The target is the bacterial addiction module antidote protein HigA.

Target sequence: MKKIPNVHPGEILYEEFLLPMNITAYRLAKETKLNPTRISEIIHGKRGISADTALRFSKFFGNSVEFWMGIQDEYEIREERERISSELKEIKNYKELINA

Starting nanobody, numbered sequentially along the chain: EVQLVESGGGLVQPGGSLTLSCAASGSTGIIFIAAWYRQAPGKKRELVAGIFIIGRAYYADSVKGRFTISRDNAKNSVYLQMNSLRAEDTAVYYCAVLVILSGSGEHWGQGTLVTVSS

Predicted starting complex, target first:
Amino acid sequence: MKKIPNVHPGEILYEEFLLPMNITAYRLAKETKLNPTRISEIIHGKRGISADTALRFSKFFGNSVEFWMGIQDEYEIREERERISSELKEIKNYKELINA
Amino acid sequence: EVQLVESGGGLVQPGGSLTLSCAASGSTGIIFIAAWYRQAPGKKRELVAGIFIIGRAYYADSVKGRFTISRDNAKNSVYLQMNSLRAEDTAVYYCAVLVILSGSGEHWGQGTLVTVSS
């Protein structure tokens, strides 16, 4: 069964913000006072969005910091859910343990 | 706890049109990605169309030019306009959303049947 794609925050930054607004990665780095390498790593999916980065993006683009943190959190949760799904099935809810 | 309610399915003749709707309720979160999938009898569920939060849409090759996905963020709703319908479009259509913030995660509707027949 095909699931909704898990989209890295860097793809959202590039496809939904930079491209439509005609803003280069270099310009974004300059305006947000971030290292251009960090921006490149985010766009290419090699680095996530930290709170520091989310605050800077929020200020520059005018959207909420919670937007950037939310897409980062959702990406990480979905990635980890896939990776550790077998182990998660073995972890019992606290109520199951105290009622046993 | 996001709840999705699909509507707009039904019986239509080949060449006809239908508009599917998907309304999200129960959460104050943000629909980050929304998509329509479909599953025909005896087949695997397949992606039909998807739309990103800022409105960029993508489509399966089989529906390009005939289907249009859209969203209304104020109503927490997603739509699929289906034109030039064919018998092979007959399927149960599912709305799926990826929500961020409150109610985060992947959510699916219960499906709405579209039947294209003479």

All structures and binding effects here are model predictions, and experiments might show something different.

The first mutant, G55->R in the binder's CDR2, comes out ahead in the prediction. Glycine only grazes target E16, whereas arginine hydrogen-bonds to it through the backbone. Binder I53 and I54 also gain contacts with target E16, and binder R56 adds a salt bridge to target E11, so the benefit may lie in how the whole loop settles. This mutant becomes the parent, the design on which further swaps are made.

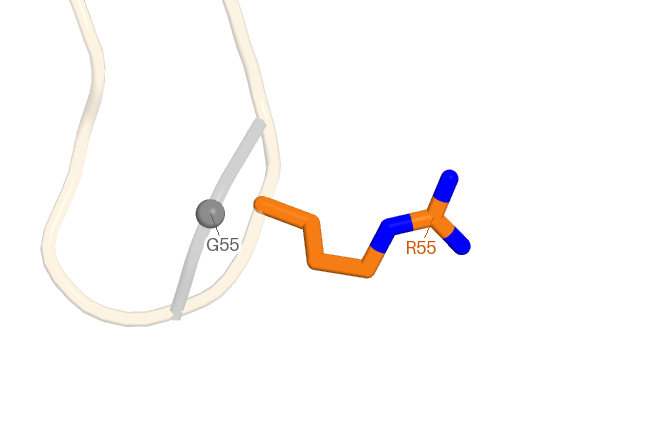
G55->R, with the old side chain gray and the new one orange; target residues, blue in these close-ups, are too distant to be drawn here. Each close-up shows one of several predicted models, with close polar atoms joined by dashes; the text counts only contacts that most of the models share.

Next door, I54->Y is computed to be favorable and is kept. Both residues lie against target E16 and F17 and make a backbone hydrogen bond to E16, but a ring may cover that surface better. Binder F52 gains contact with target E11 and E15, while binder R56 gives up its bridge to E11.

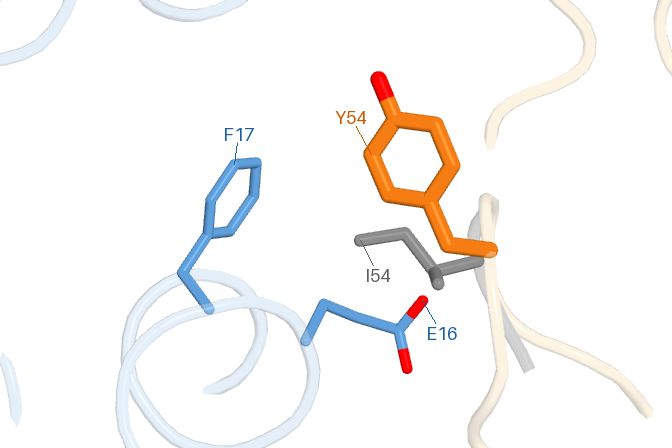
I54->Y beside target E16 and F17.

With Y54->V, the design comes out behind in the prediction. Valine keeps the same partners, but binder F52 loses target E11 and E15. A small branched side chain seems to support the loop's packing less well, and the parent retains tyrosine.

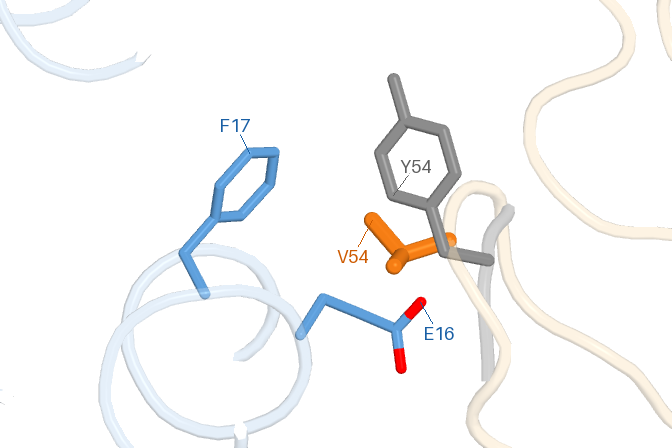
Y54->V with target E16 and F17.

The paired CDR3 swaps L98->S and E106->L are computed to be strongly unfavorable. In the parent, L98 rests against target I4, E74 and R78, while E106 touches I4 and forms a salt bridge with R78. The mutant cannot be placed reliably on the target. It removes a hydrophobic side chain and a charge together, so this result cannot divide the blame.

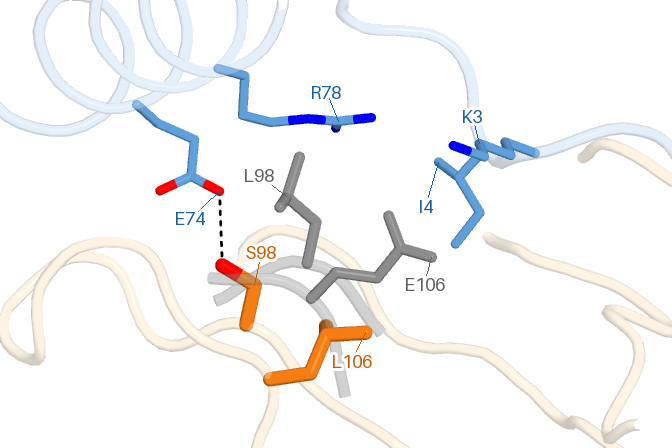
L98->S and E106->L with target K3, I4, E74 and R78.

Back in CDR2, F52->T comes out far behind in the prediction. The parent's phenylalanine spans target V7, E11, I12, E15 and E16, and with threonine no dependable binding geometry emerges. Threonine is probably too short to cover this largely helical patch.

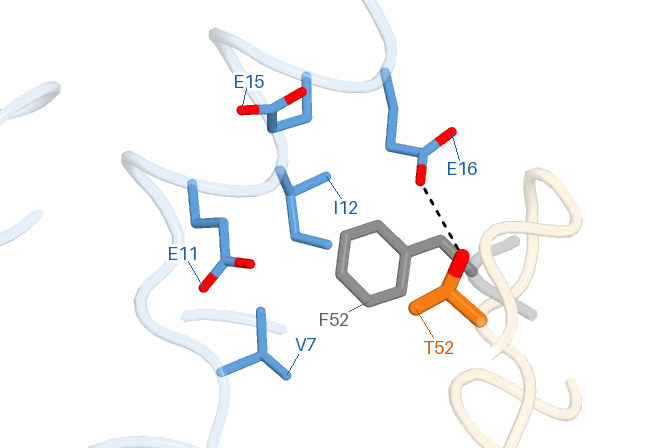
F52->T among target V7, E11, I12, E15 and E16.

L98->P is computed to be very unfavorable, and the model is unsure where the mutant sits. Proline probably cannot reproduce leucine's reach toward target I4, E74 and R78. It also restricts the backbone and lacks an amide hydrogen, which could distort CDR3.

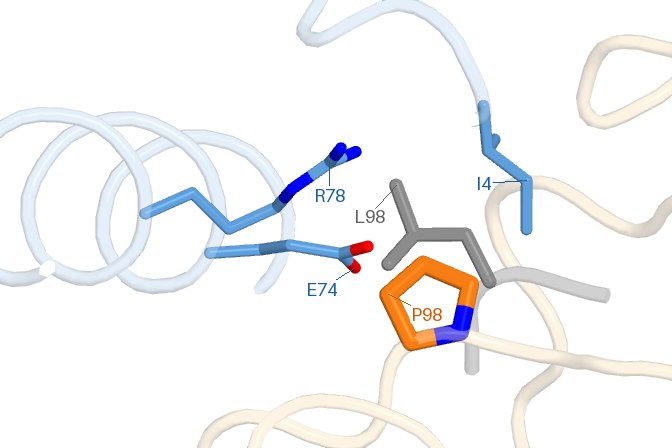
L98->P near target I4, E74 and R78.

Combining Y54->F in CDR2 with L101->Y in CDR3 puts the mutant far behind in the prediction. Binder F54 keeps tyrosine's contacts. Binder Y101 retains leucine's contact with target E66 and adds hydrogen bonds involving target G70 and E74. The backbones of binder S102 and G103 also bond to E74, but binder L98 and I100 no longer pack against it. The new bonds may come at the price of a poorer CDR3 fit, although the missing hydroxyl at binder position 54 could also matter. Neither swap is kept.

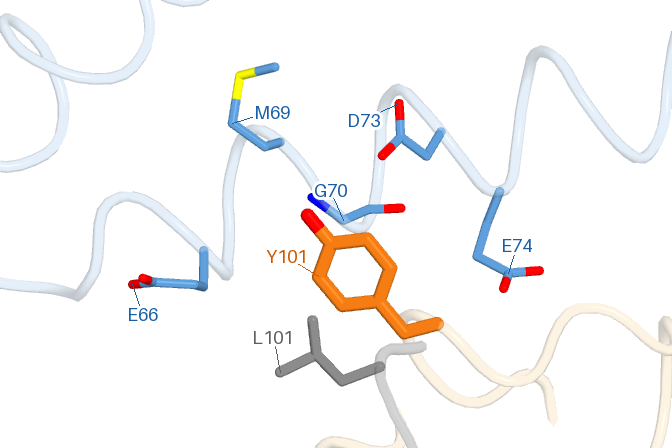
L101->Y with target E66, M69, G70, D73 and E74.

F52->Y comes out ahead in the prediction and joins the parent. The ring still covers target V7, E11, I12 and E16, losing E15 but gaining a hydrogen bond to E11. Binder Y58 also meets target P5. Tyrosine plausibly suits this spot because it preserves a broad packing surface while offering a hydroxyl to the nearby glutamate.

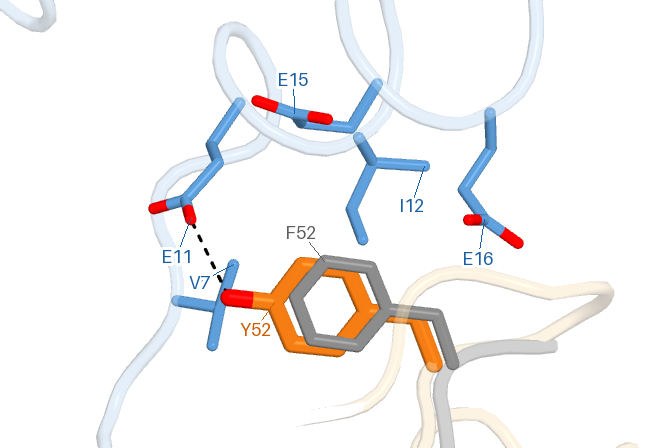
F52->Y amid target V7, E11, I12, E15 and E16.

At the same position, Y52->V is computed to be sharply unfavorable. Valine loses the hydrogen bond to target E11 and only skims V7, I12 and E16. Together with the threonine mutant, this suggests that the site needs the reach of a ring, and that being hydrophobic is not enough.

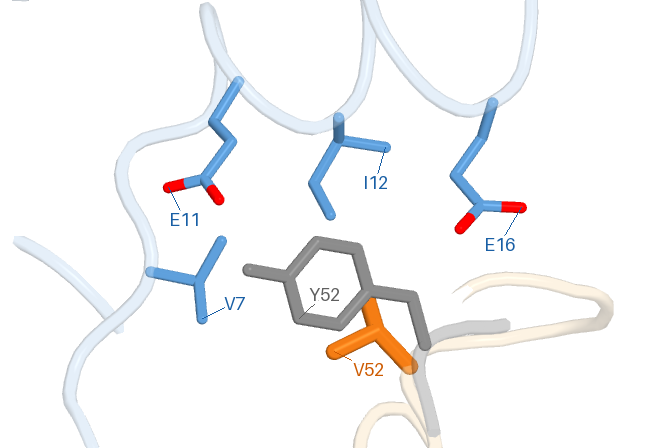
Y52->V facing target V7, E11, I12 and E16.

The CDR2 swap I53->Y comes out well behind in the prediction. Isoleucine packs against target E16 and F67; tyrosine keeps F67 and meets E16 through a backbone hydrogen bond. Binder Y54 trades target F17 for P20, and the binder's framework Y37 loses its hydrogen bond to the backbone of target I4. The extra bulk may push other residues out of place, and I53 stays.

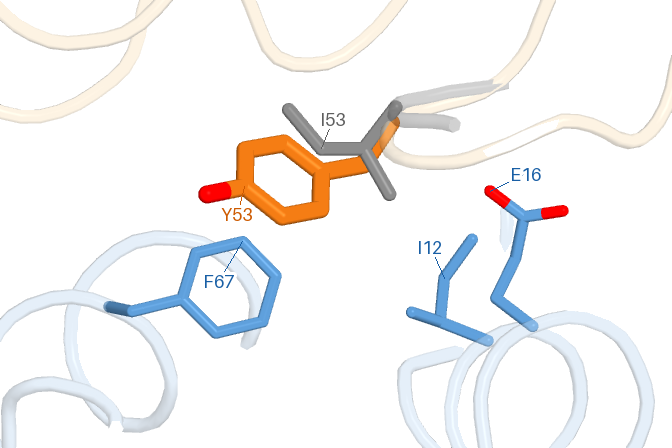
I53->Y alongside target I12, E16 and F67.

R55->K is computed to be unfavorable. Lysine preserves the positive charge and the backbone hydrogen bond to target E16, and binder I53 gains such a bond too, but arginine's contact with target P20 disappears. Arginine's length and flat tip may therefore supply something that charge alone does not.

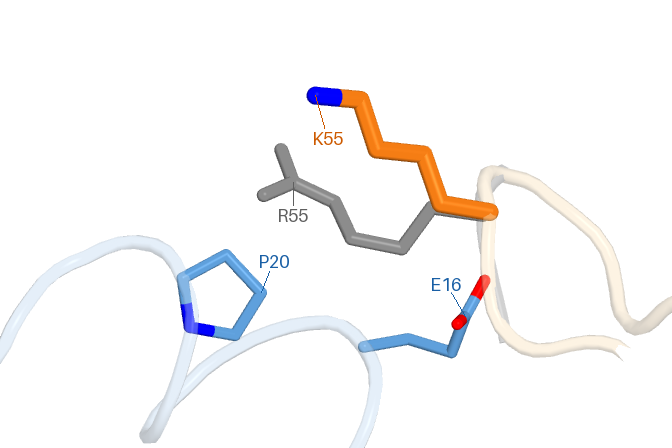
R55->K with target E16 and P20.

A mutant carrying F32->I in CDR1 and E106->M in CDR3 comes out far behind in the prediction, with no trustworthy arrangement on the target. The parent's F32 sits against target I12 and I71, and its E106 pairs with target R78. Methionine cannot form that salt bridge, and isoleucine may fit differently from the ring, but neither effect is isolated.

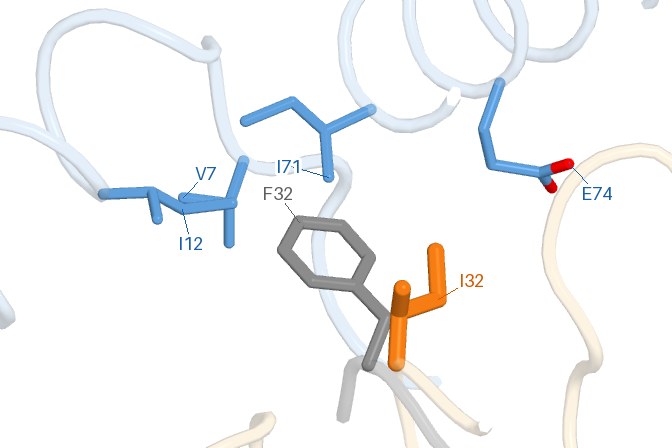
F32->I near target V7, I12, I71 and E74.

Y54->D is computed to be highly unfavorable, and the model finds no convincing complex. Aspartate removes the ring that lies against target E16 and F17. It would also bring a negative charge close to target E15 and E16, where repulsion is likely.

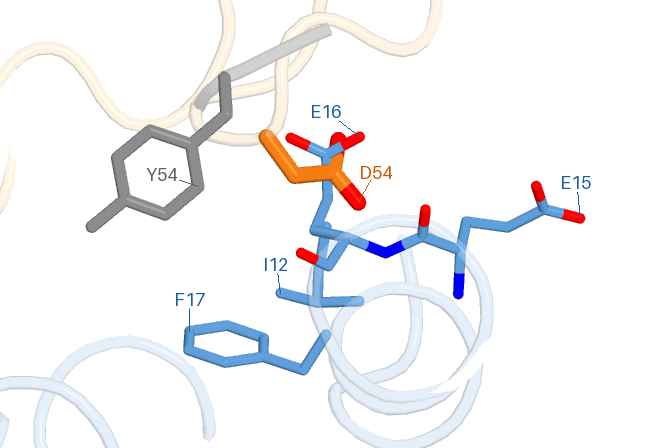
Y54->D laid onto the parent's pose, with target I12, E15, E16 and F17.

With Y54->E, the mutant comes out a long way behind in the prediction. Glutamate keeps tyrosine's partners, and binder R56 regains its bridge to target E11. However, binder Y52, I53 and R55 lose their packing against target E11, E16 and P20, respectively. As with aspartate, an acid seems poorly matched to this acidic helix, so the parent keeps Y54.

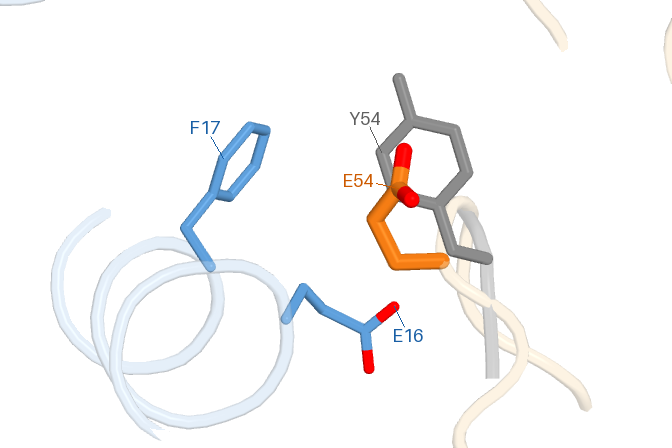
Y54->E next to target E16 and F17.

On its own, L98->S is computed to be strongly unfavorable. Serine hardly reaches target I4, E74 and R78, all of which leucine packs against. Binder I100 and L101 lose target E74 and E66, respectively, and binder Y37 loses its bond to target I4, despite gains in the other two CDRs. This swap is thus enough for a large predicted loss without E106->L, perhaps because leucine holds CDR3 in place.

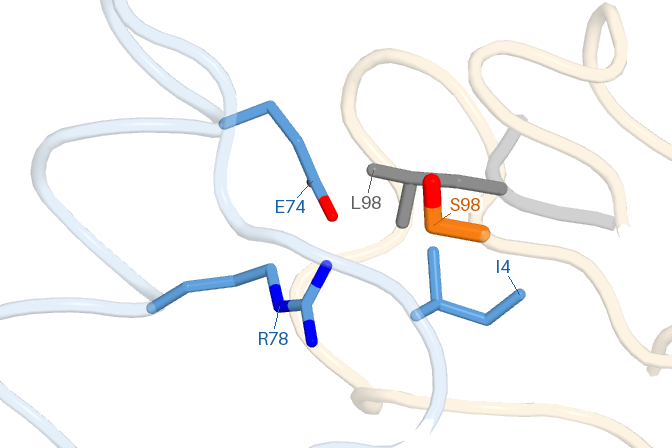
L98->S beside target I4, E74 and R78.

Together, F32->L in CDR1 and R56->H in CDR2 come out ahead in the prediction, and both are kept. Leucine preserves the packing against target I12 and I71. Histidine replaces the salt bridge to target E15 with a hydrogen bond and retains the backbone bond to target E16. Binder Y52 gains target E15, while binder Y58 and I100 lose target P5 and F67, respectively. These contacts do not clearly explain the gain, and neither swap can take sole credit.

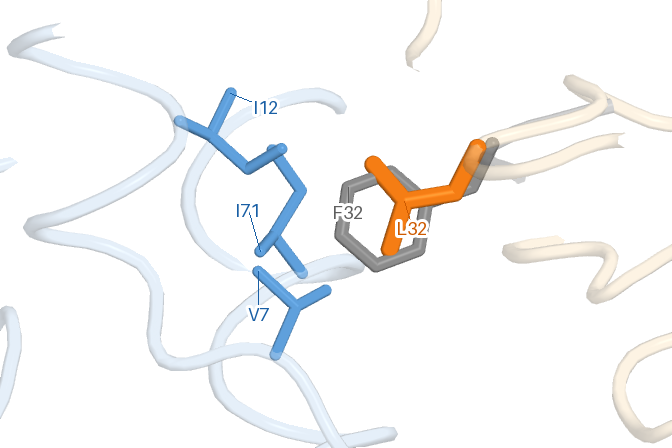
F32->L with target V7, I12 and I71.

This mutant is the best overall and comes out far ahead of the start in the prediction, with a confidently modelled interface. It carries F32->L, F52->Y, I54->Y, G55->R and R56->H.

Final sequence: EVQLVESGGGLVQPGGSLTLSCAASGSTGIILIAAWYRQAPGKKRELVAGIYIYRHAYYADSVKGRFTISRDNAKNSVYLQMNSLRAEDTAVYYCAVLVILSGSGEHWGQGTLVTVSS

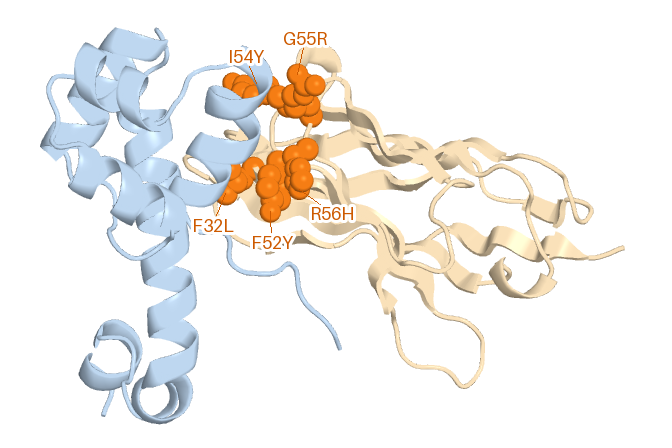
The whole final complex, with HigA pale blue, the binder pale orange and the side chains that differ from the start as orange spheres.

Against HigA, the predictions favor a CDR2 that lays rings along the target helix bearing E11, I12, E15, E16 and F17, while its backbone hydrogen-bonds to E16. On the binder, that means tyrosine at 52 and 54, isoleucine rather than tyrosine at 53, and arginine at 55. Histidine at 56 and leucine at 32 are supported only as a pair.

In CDR3, the predictions favor leucine at 98, spanning target I4, E74 and R78. The best design also keeps binder I100 and L101 against the target helix running through E66 to E74, and binder E106 paired with target R78, though none of these three is varied alone. The swaps to avoid, by these predictions, are small side chains at binder position 52, valine or an acid at 54, and serine or proline at 98, along with changes that add hydrogen bonds at the expense of existing packing.